# Sequence determinants of predicted minibinder binding to CtsR from Clostridium

Target, transcriptional regulator CtsR from Clostridium (possibly one domain of it): MRLSDIIEEFLKEMIAENNENELEIQRNELANHFSCAPSQINYVLTTRFTTDKGYYIESRRGGGGCIRIRKVEYHESEKSPFINSIIDRIKNSITYDAGCKIVDGLLDMNLLTAREGAIIKACINDRTLLYAADRRNEIRAEILKSTLIVLLV

Starting design, a 91-residue minibinder: PTAAEIDARFQQLKKEVNEGKISALGAKMDLFYVVYMAATKEARDRIFAEFFQVIDKNMDSDNRTIRSNAFSLLYFHTRLAAKVKAEDAAQ

The two are predicted to dock like this:
């Protein structure tokens, strides 16, 4: 696989990962991380990310060589491998602290709203699960998995 | 690039992620590069397994920035691993 193809595929994956189908990145950062000349980056942008292929490219002046690539046609990215990994991490038992770390991570990715995150944290709280006794962590895991499936799937 | 250079690049990536010295975007670029420059399926499988261990540990970090980056990297890693697995099976 040639370097230009690798760079093209990376940019496409990053655009698809973004919920707004947009990537903002510095040209020199791309060149440094892919160990190539800036002219290689420009080649990929001008030949692989054209308007007839559904892409808008905006070059911003003012240093750094910042570029913005947007896909005109919007499609939601595939989330199944990520969601499955989260579900697998929860397994059959989870502490409140570990559960909150998962909720916070999803909040930071904008995959949950602040209200949704607050509701989940209330549902899995030790005080809420007071009568679960020694099954608290197992019940917490089931609640967390069920709510996340409803909200993310 | 040689196998040794790719491995050195990957070990540096893991170190920078663990130390919080690289952005999630920069880490994604480096991971993508080393995966696709790796010459063998065995090298790619090792990179994915080892990088998952870094992500998994950092998802439990008490530092919220490190934790947030780990979730972002998990999202990227799981999709990339599935994509590369499908490409390797087609060979």
């Amino acid at each position: 696989m040639r370097l230009s193809d690798i760079i093209e595929e990376f940019l496409k994956e990053m655009i698809a990962e973004n919920n707004e189908n947009e990537l903002e990145i510095q040209r020199n950062e791309l060149a440094n991380h892919f160990s190539c000349a800036p002219s290689q980056i420009n080649y990929v942008l001008t030949t692989r990310f054209t308007t007839d292929k559904g892409y808008y490219i905006e070059s911003r002046r003012g240093g750094g060589g910042c570029i913005r690539i947007r896909k005109v046609e919007y499609h939601e990215s595939e989330k199944s491998p990520f969601i499955n990994s989260i579900i697998d991490r929860i397994k059959n038992s989870i502490t409140y602290d570990a559960g909150c770390k998962i909720v916070d991570g999803l909040l930071d990715m904008n995959l949950l709203t602040a209200r949704e995150g607050a509701i989940i944290k209330a549902c899995i709280n030790d005080r809420t699960l007071l009568y679960a006794a020694d099954r608290r962590n197992e019940i917490r895991a089931e609640i967390l998995k069920s709510t996340l499936i409803v909200l993310l799937v | 690039p040689t196998a040794a250079e790719i491995d050195a690049r990957f070990q540096q990536l893991k170190k920078e992620v663990n130390e919080g010295k690289i952005s999630a975007l920069g880490a994604k670029m480096d991971l993508f590069y080393v995966v696709y420059m790796a010459a063998t399926k065995e090298a790619r499988d090792r990179i994915f397994a080892e990088f998952f261990q870094v992500i998994d540990k950092n998802m439990d970090s008490d530092n919220r920035t490190i934790r947030s980056n780990a979730f972002s990297l998990l999202y990227f890693h799981t999709r990339l691993a599935a994509k590369v697995k499908a490409e390797d099976a087609a060979q």

All structures and binding effects described here are computed estimates, and only experiments could confirm them.

## Helices 2 and 4 in the starting design

The first candidate carries one mutation, D30E, on helix 2 of the binder. Introduce D30E and what you get is no predicted shift in binding. The starting design has no reliably modelled pose, and neither does this candidate, so no contact can be assigned to D30 or to E30. Glutamate keeps the negative charge and is only slightly longer, which may be why so little changes. The starting design remains the working design.

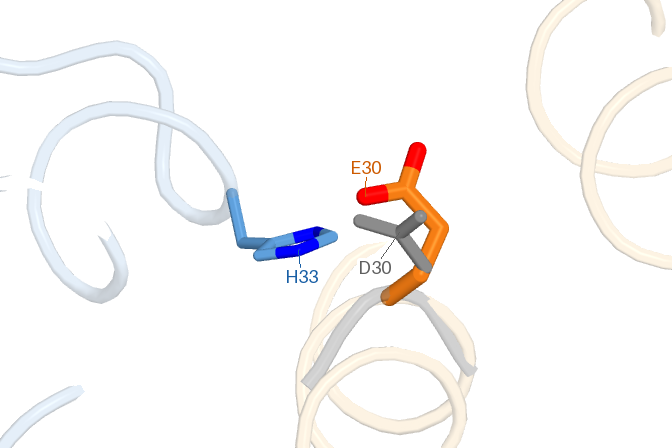
Close-up of D30E on the binder, with the old side chain in gray, the new one in orange and target residue H33 in blue. Throughout, dashed lines are the polar contacts of just the one model drawn; some don't hold up in repeat predictions, and the text doesn't count them.

The next candidate carries T78S, on helix 4. T78S appears inconsequential for binding in the predictions. Again neither version settles into a trustworthy pose, so the contacts are silent. Serine keeps threonine's hydroxyl and loses only a methyl group, a small change that plausibly has a small effect. The working design is unchanged.

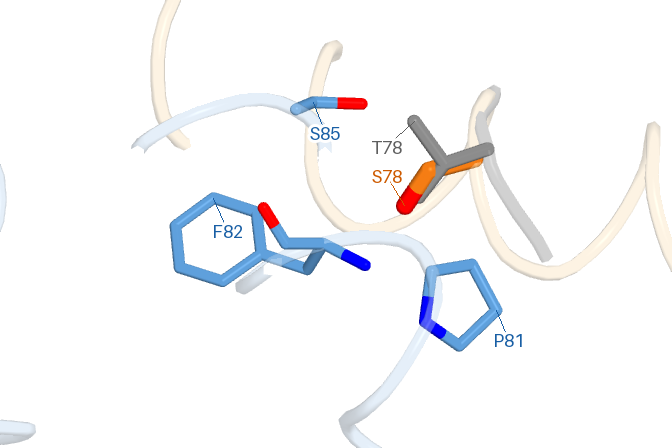
Close-up of T78S on the binder, near target residues P81, F82 and S85.

## Position 32 and its neighbors

Three mutations come together here: F32H and Y36R on helix 2, and Y75G on helix 4. F32H, Y36R and Y75G on the target: probable impairment, by the predictions. No dependable pose exists before or after, so no lost contact can be named. Jointly the mutations strip away much of the binder's aromatic surface, which may contribute, but the trio cannot be separated into individual effects. The working design stays as it is.

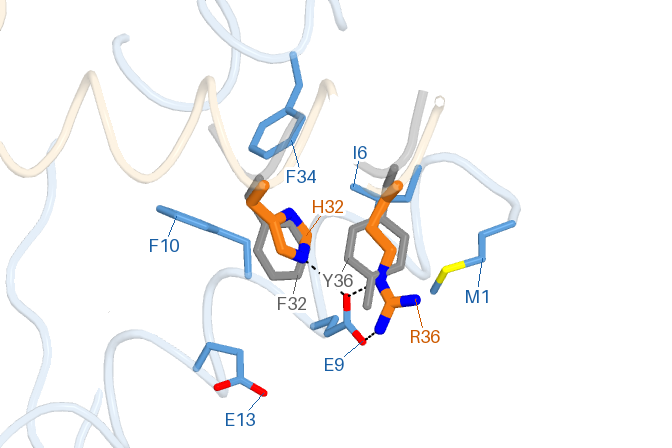
Close-up of F32H and Y36R on the binder, near target residues M1, I6, E9, F10, E13 and F34.

Position 32 is then changed alone, to leucine. Introduce F32L and what you get is a predicted improvement in binding. F32 has no contact that can be trusted, whereas L32 is modelled against the target's I6, E9 and F10. Leucine is smaller than phenylalanine but still nonpolar, so it probably suits the greasy part of this surface, formed by I6 and F10. F32L is carried forward into the working design.

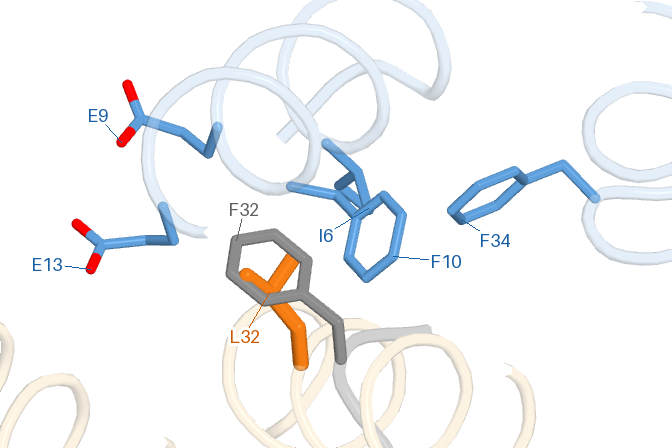
Close-up of F32L on the binder, near target residues I6, E9, F10, E13 and F34.

## Helices 3 and 4 against the target's 82–108 region

The next candidate combines L25K on helix 2 with R64M and F71R on helix 4. L25K, R64M and F71R together appear strongly detrimental to predicted binding. In the working design, L25 touches the target's F10, M14 and I25. R64 lies along D104 and forms a salt bridge with D108, and F71 is buried against I86, K101, I102 and G105. The candidate has no reliable pose, so all of these contacts lapse. The likely reason is mismatched chemistry: charge replaces nonpolar side chains at two positions, and a positive charge facing acidic residues disappears at the third. The individual shares are unknown, and the candidate is set aside.

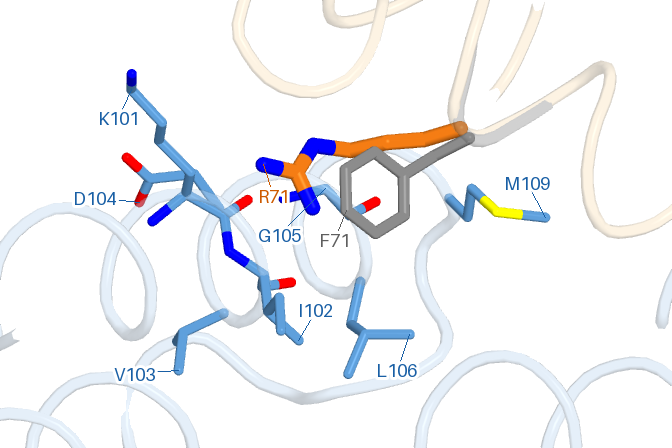
Close-up of F71R on the binder, with the variant laid onto the earlier design's pose, near target residues K101, I102, V103, D104, G105, L106 and M109.

D56E changes a single residue on helix 3. D56E on the target: probable wash, as predicted. D56 pairs with the target's R89 in two ways, through a backbone hydrogen bond and a salt bridge from its side chain. E56 keeps the backbone bond but loses the salt bridge, even though its charge is the same. The retained bond may be enough to hold this corner in place. The working design keeps D56.

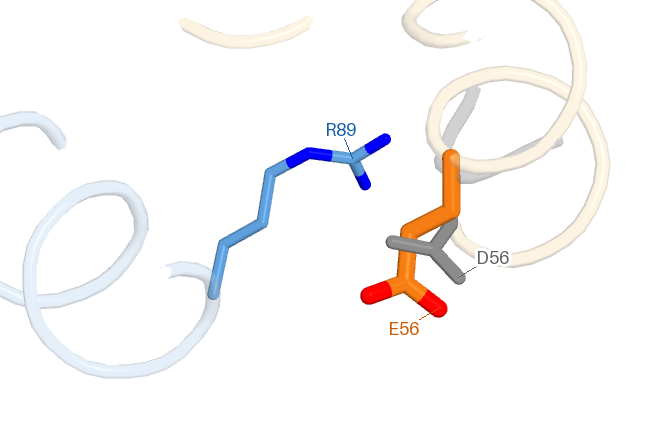
Close-up of D56E on the binder, near target residue R89.

L74V, on helix 4, trims one nonpolar side chain. Introduce L74V and what you get is a large predicted decline in binding. L74 nestles against the target's F82, S85 and I86, while the valine version yields no dependable pose. Valine is also nonpolar but shorter, so it probably fills this site less well. The working design keeps L74.

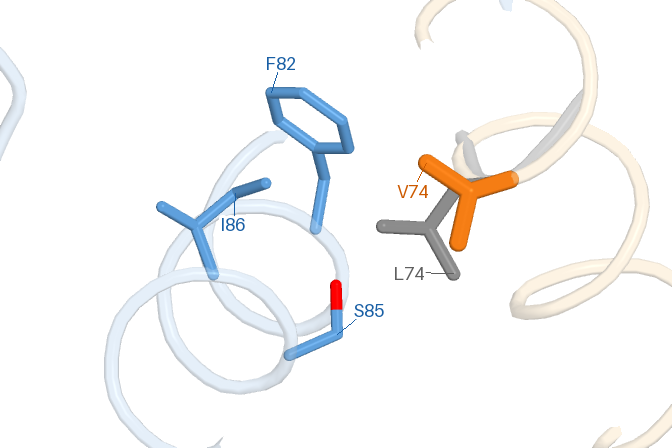
Close-up of L74V on the binder, near target residues F82, S85 and I86.

## The side facing the target's first helices

K83R, near the end of helix 4, exchanges one positive side chain for another. K83R appears beneficial to predicted binding. K83 forms salt bridges with the target's E9 and E13. R83 keeps both and also lies against E13, and elsewhere the binder's L25 gains contact with E29. Arginine's broader charged group probably covers the acidic pair more fully. K83R joins F32L in the working design.

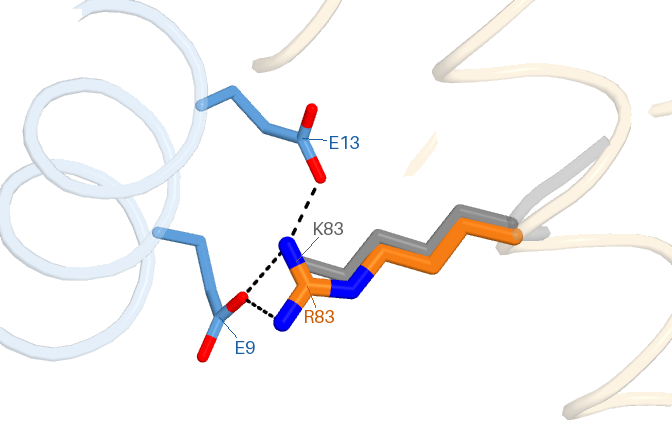
Close-up of K83R on the binder, near target residues E9 and E13.

M29K places a charged side chain on helix 2. M29K on the target: probable improvement, according to the predictions. M29 touches the target's F10, L30, H33 and F34, and K29 retains only H33 and F34. Elsewhere, the binder's L25 gains H33 but loses I25 and E29, K28 loses M14, and the side chain of Y75 gains a hydrogen bond to the backbone of A16 along with contact against it. Local contact shrinks, so the contacts do not clearly explain the gain. M29K is carried forward.

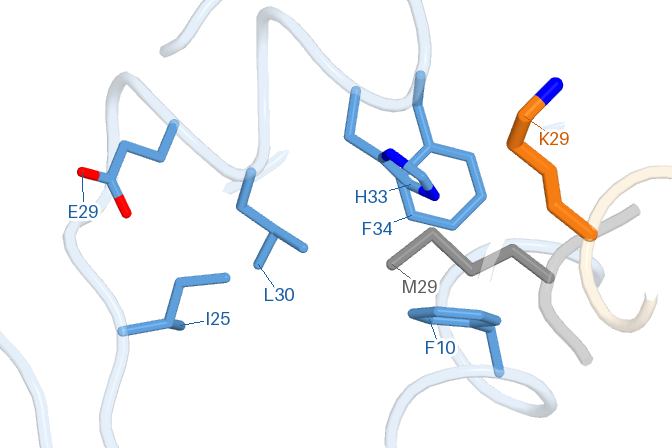
Close-up of M29K on the binder, near target residues F10, I25, E29, L30, H33 and F34.

## R67 and the K101–D104 patch

R67K, on helix 4, also keeps a positive charge. Introduce R67K and what you get is a large predicted decline in binding. R67 lies against the target's K101 and forms a salt bridge with D104. K67 still touches K101 but loses the salt bridge. Nearby, the binder's S68 loses its hydrogen bond to D108, and F71 loses contact with K101. Positive charge alone seems insufficient here, and arginine's larger charged group is probably what reaches D104 well. R67 stays.

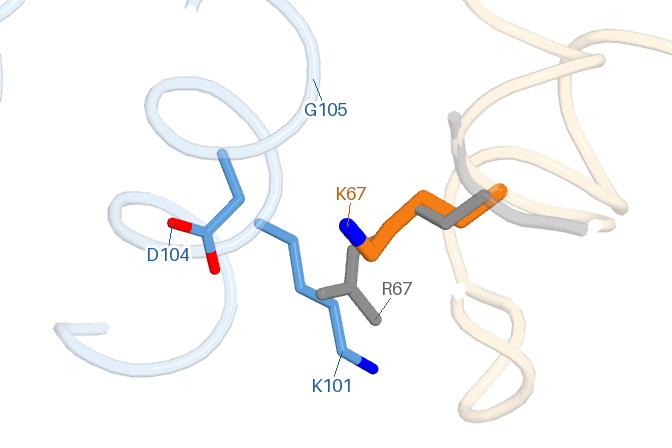
Close-up of R67K on the binder, near target residues K101, D104 and G105.

## Positions 36, 61 and 76, with a return to 29

Three mutations arrive together: Y36Q on helix 2, S61A in a loop and F76Y on helix 4. As a set, Y36Q, S61A and F76Y appear beneficial to predicted binding. Y36 touches the target's M1 and F76 touches E13, but neither replacement holds a lasting contact. Residue 61 grazes K101 in both versions. Elsewhere, K29 loses H33, L32 loses I6, and D62 loses a salt bridge with K101. These losses do not explain a better ranking, and no single mutation can be credited. All three enter the working design.

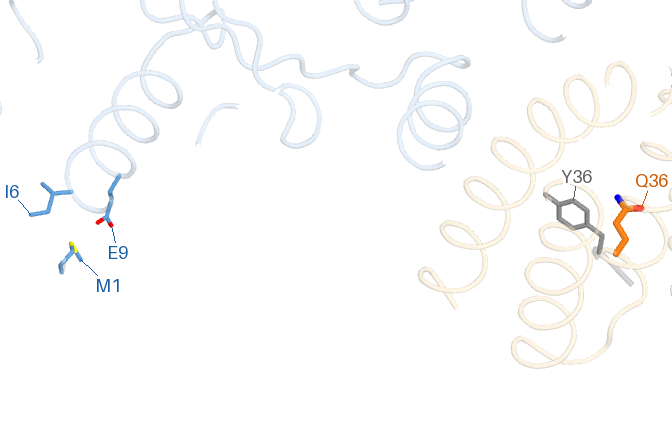
Close-up of Y36Q on the binder, near target residues M1, I6 and E9.

Position 36 is next changed alone, from glutamine to arginine. Q36R on the target: probable impairment, in the predictions. Neither side chain keeps a stable contact with the target, and the one recorded difference is a new contact between the binder's A82 and the target's P81. The contacts therefore leave the decline unexplained. The working design keeps Q36.

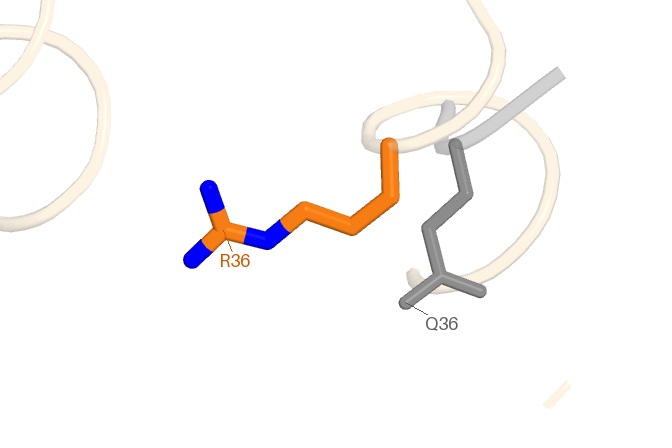
Close-up of Q36R on the binder, with no target residue near enough to be drawn.

K29M restores methionine on helix 2. Introduce K29M and what you get is a large predicted decline in binding. K29 no longer has a lasting contact of its own in the working design, yet the methionine version loses its reliable pose. Lysine may simply be better suited to a site exposed to water, though no contact proves it. K29 stays.

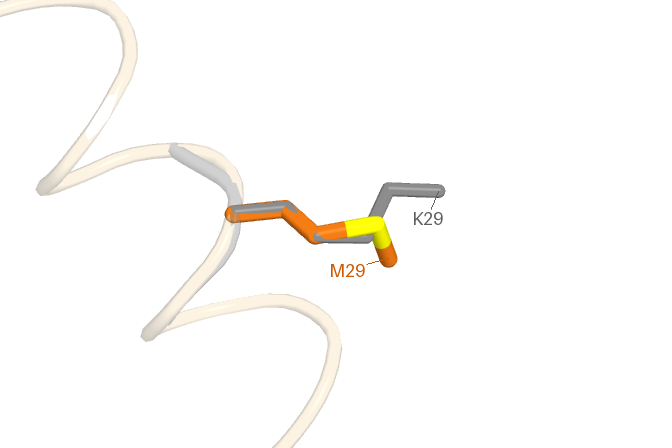
Close-up of K29M on the binder, with the variant laid onto the earlier design's pose and no target residue near enough to be drawn.

## Helices 2, 3 and 4 changed together

This candidate joins Q36R on helix 2, D56I on helix 3 and R67K on helix 4. Q36R, D56I and R67K together appear strongly detrimental to predicted binding. Q36 has no stable contact to lose, but D56 holds R89 through a backbone hydrogen bond and a salt bridge, and R67 holds K101 and D104. The candidate has no dependable pose. Isoleucine cannot form D56's salt bridge, but D56I is not tested alone, whereas Q36R and R67K each rank lower by themselves. The working design is unchanged.

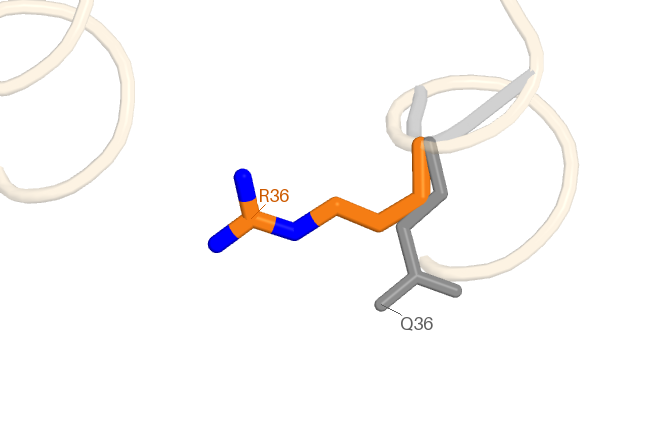
Close-up of Q36R on the binder, with the variant laid onto the earlier design's pose and no target residue near enough to be drawn.

R67F tests an aromatic side chain on helix 4. R67F on the target: probable impairment, and a large one in the predictions. R67's contact with K101 and salt bridge with D104 have no counterpart, because the phenylalanine version has no trustworthy pose. An uncharged ring cannot pair with D104, which probably matters beside this acidic residue. R67 is retained.

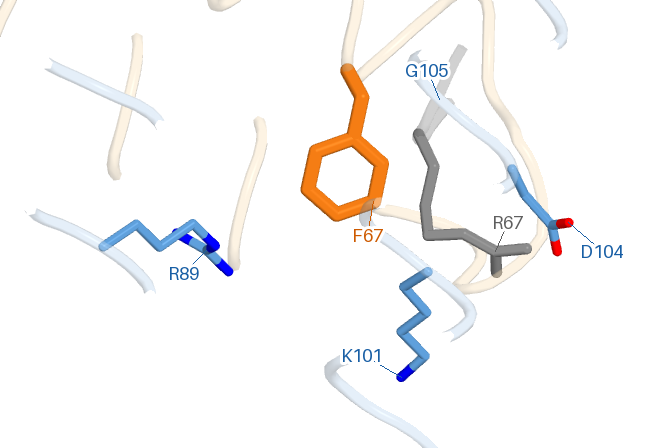
Close-up of R67F on the binder, with the variant laid onto the earlier design's pose, near target residues R89, K101, D104 and G105.

K29M and Q36R on helix 2 now appear with Y76F on helix 4. Introduce K29M, Q36R and Y76F and what you get is a large predicted decline in binding. Yet contacts multiply: M29 reaches the target's F10, E29, L30, H33 and F34; R36 touches M1 and I6 and forms a salt bridge with E9; and F76 meets F10, E13 and M14. The binder's R9, I22 and L25 also gain contacts, while R79 loses its contact against E78. Extra contact with the target's first helices evidently does not guarantee a better ranking, and the contacts do not say why. The candidate is not carried forward.

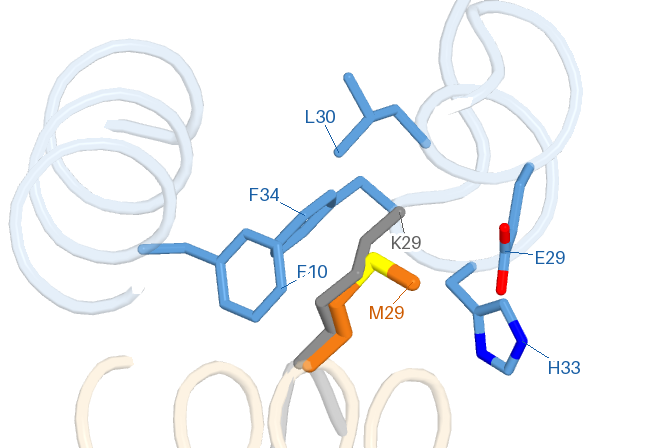
Close-up of K29M on the binder, with the old binder laid onto the new pose, near target residues F10, E29, L30, H33 and F34.

## R64 beside D104 and D108

R64F, on helix 4, replaces a positive side chain with an aromatic one. R64F appears strongly detrimental to predicted binding. R64 lies against the target's D104 and forms salt bridges with D104 and D108; F64 merely rests against D108. The binder's R67 also loses its salt bridge with D104, and S68 its contact with D108, while L25 and K28 gain contacts with I25, E29 and F10. The lost charge pairing is the likeliest reason. The working design keeps R64.

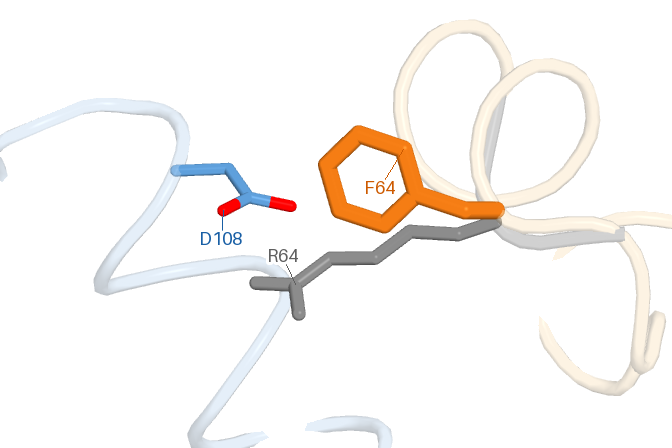
Close-up of R64F on the binder, with the old binder laid onto the new pose, near target residue D108.

## The best design and what this target wants

The overall best design carries F32L, K83R, M29K, Y36Q, S61A and F76Y, and is predicted to be far better than the start: PTAAEIDARFQQLKKEVNEGKISALGAKKDLLYVVQMAATKEARDRIFAEFFQVIDKNMDADNRTIRSNAFSLLYYHTRLAARVKAEDAAQ

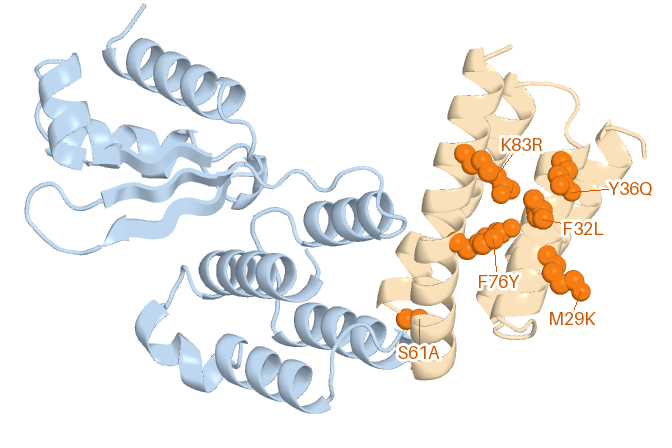
The whole final complex, with the target in pale blue, the binder in pale orange and the side chains that differ from the start as orange spheres.

Its modelled interface is confident and runs along binder helices 3 and 4. The predictions favor arginine at 64 and 67, facing the target's D104 and D108. Lysine at 67 and phenylalanine at either position rank far lower. They also favor nonpolar bulk between these charges: F71 against I86, I102, G105 and M109, and L74 against F82 and S85, where even valine falls short. F71R fails only in company, so its own cost is uncertain.

Around this core, D56 and D60 pair with the target's R89 and K101, and R79 pairs with E78. At 56, glutamate is tolerated, while isoleucine is tested only alongside other changes. Y75 and T78 rest near F82, and serine at 78 makes no difference in the starting design.

On helix 2 the predictions favor leucine at 32, lysine over methionine at 29 and glutamine over arginine at 36, though contacts explain little at the last two. Arginine at 83 outranks lysine, while the benefit of A61 and Y76 is known only as part of a set. What to avoid is giving up the arginines, shrinking the nonpolar core, or counting added contacts at the target's first helices as a gain in themselves.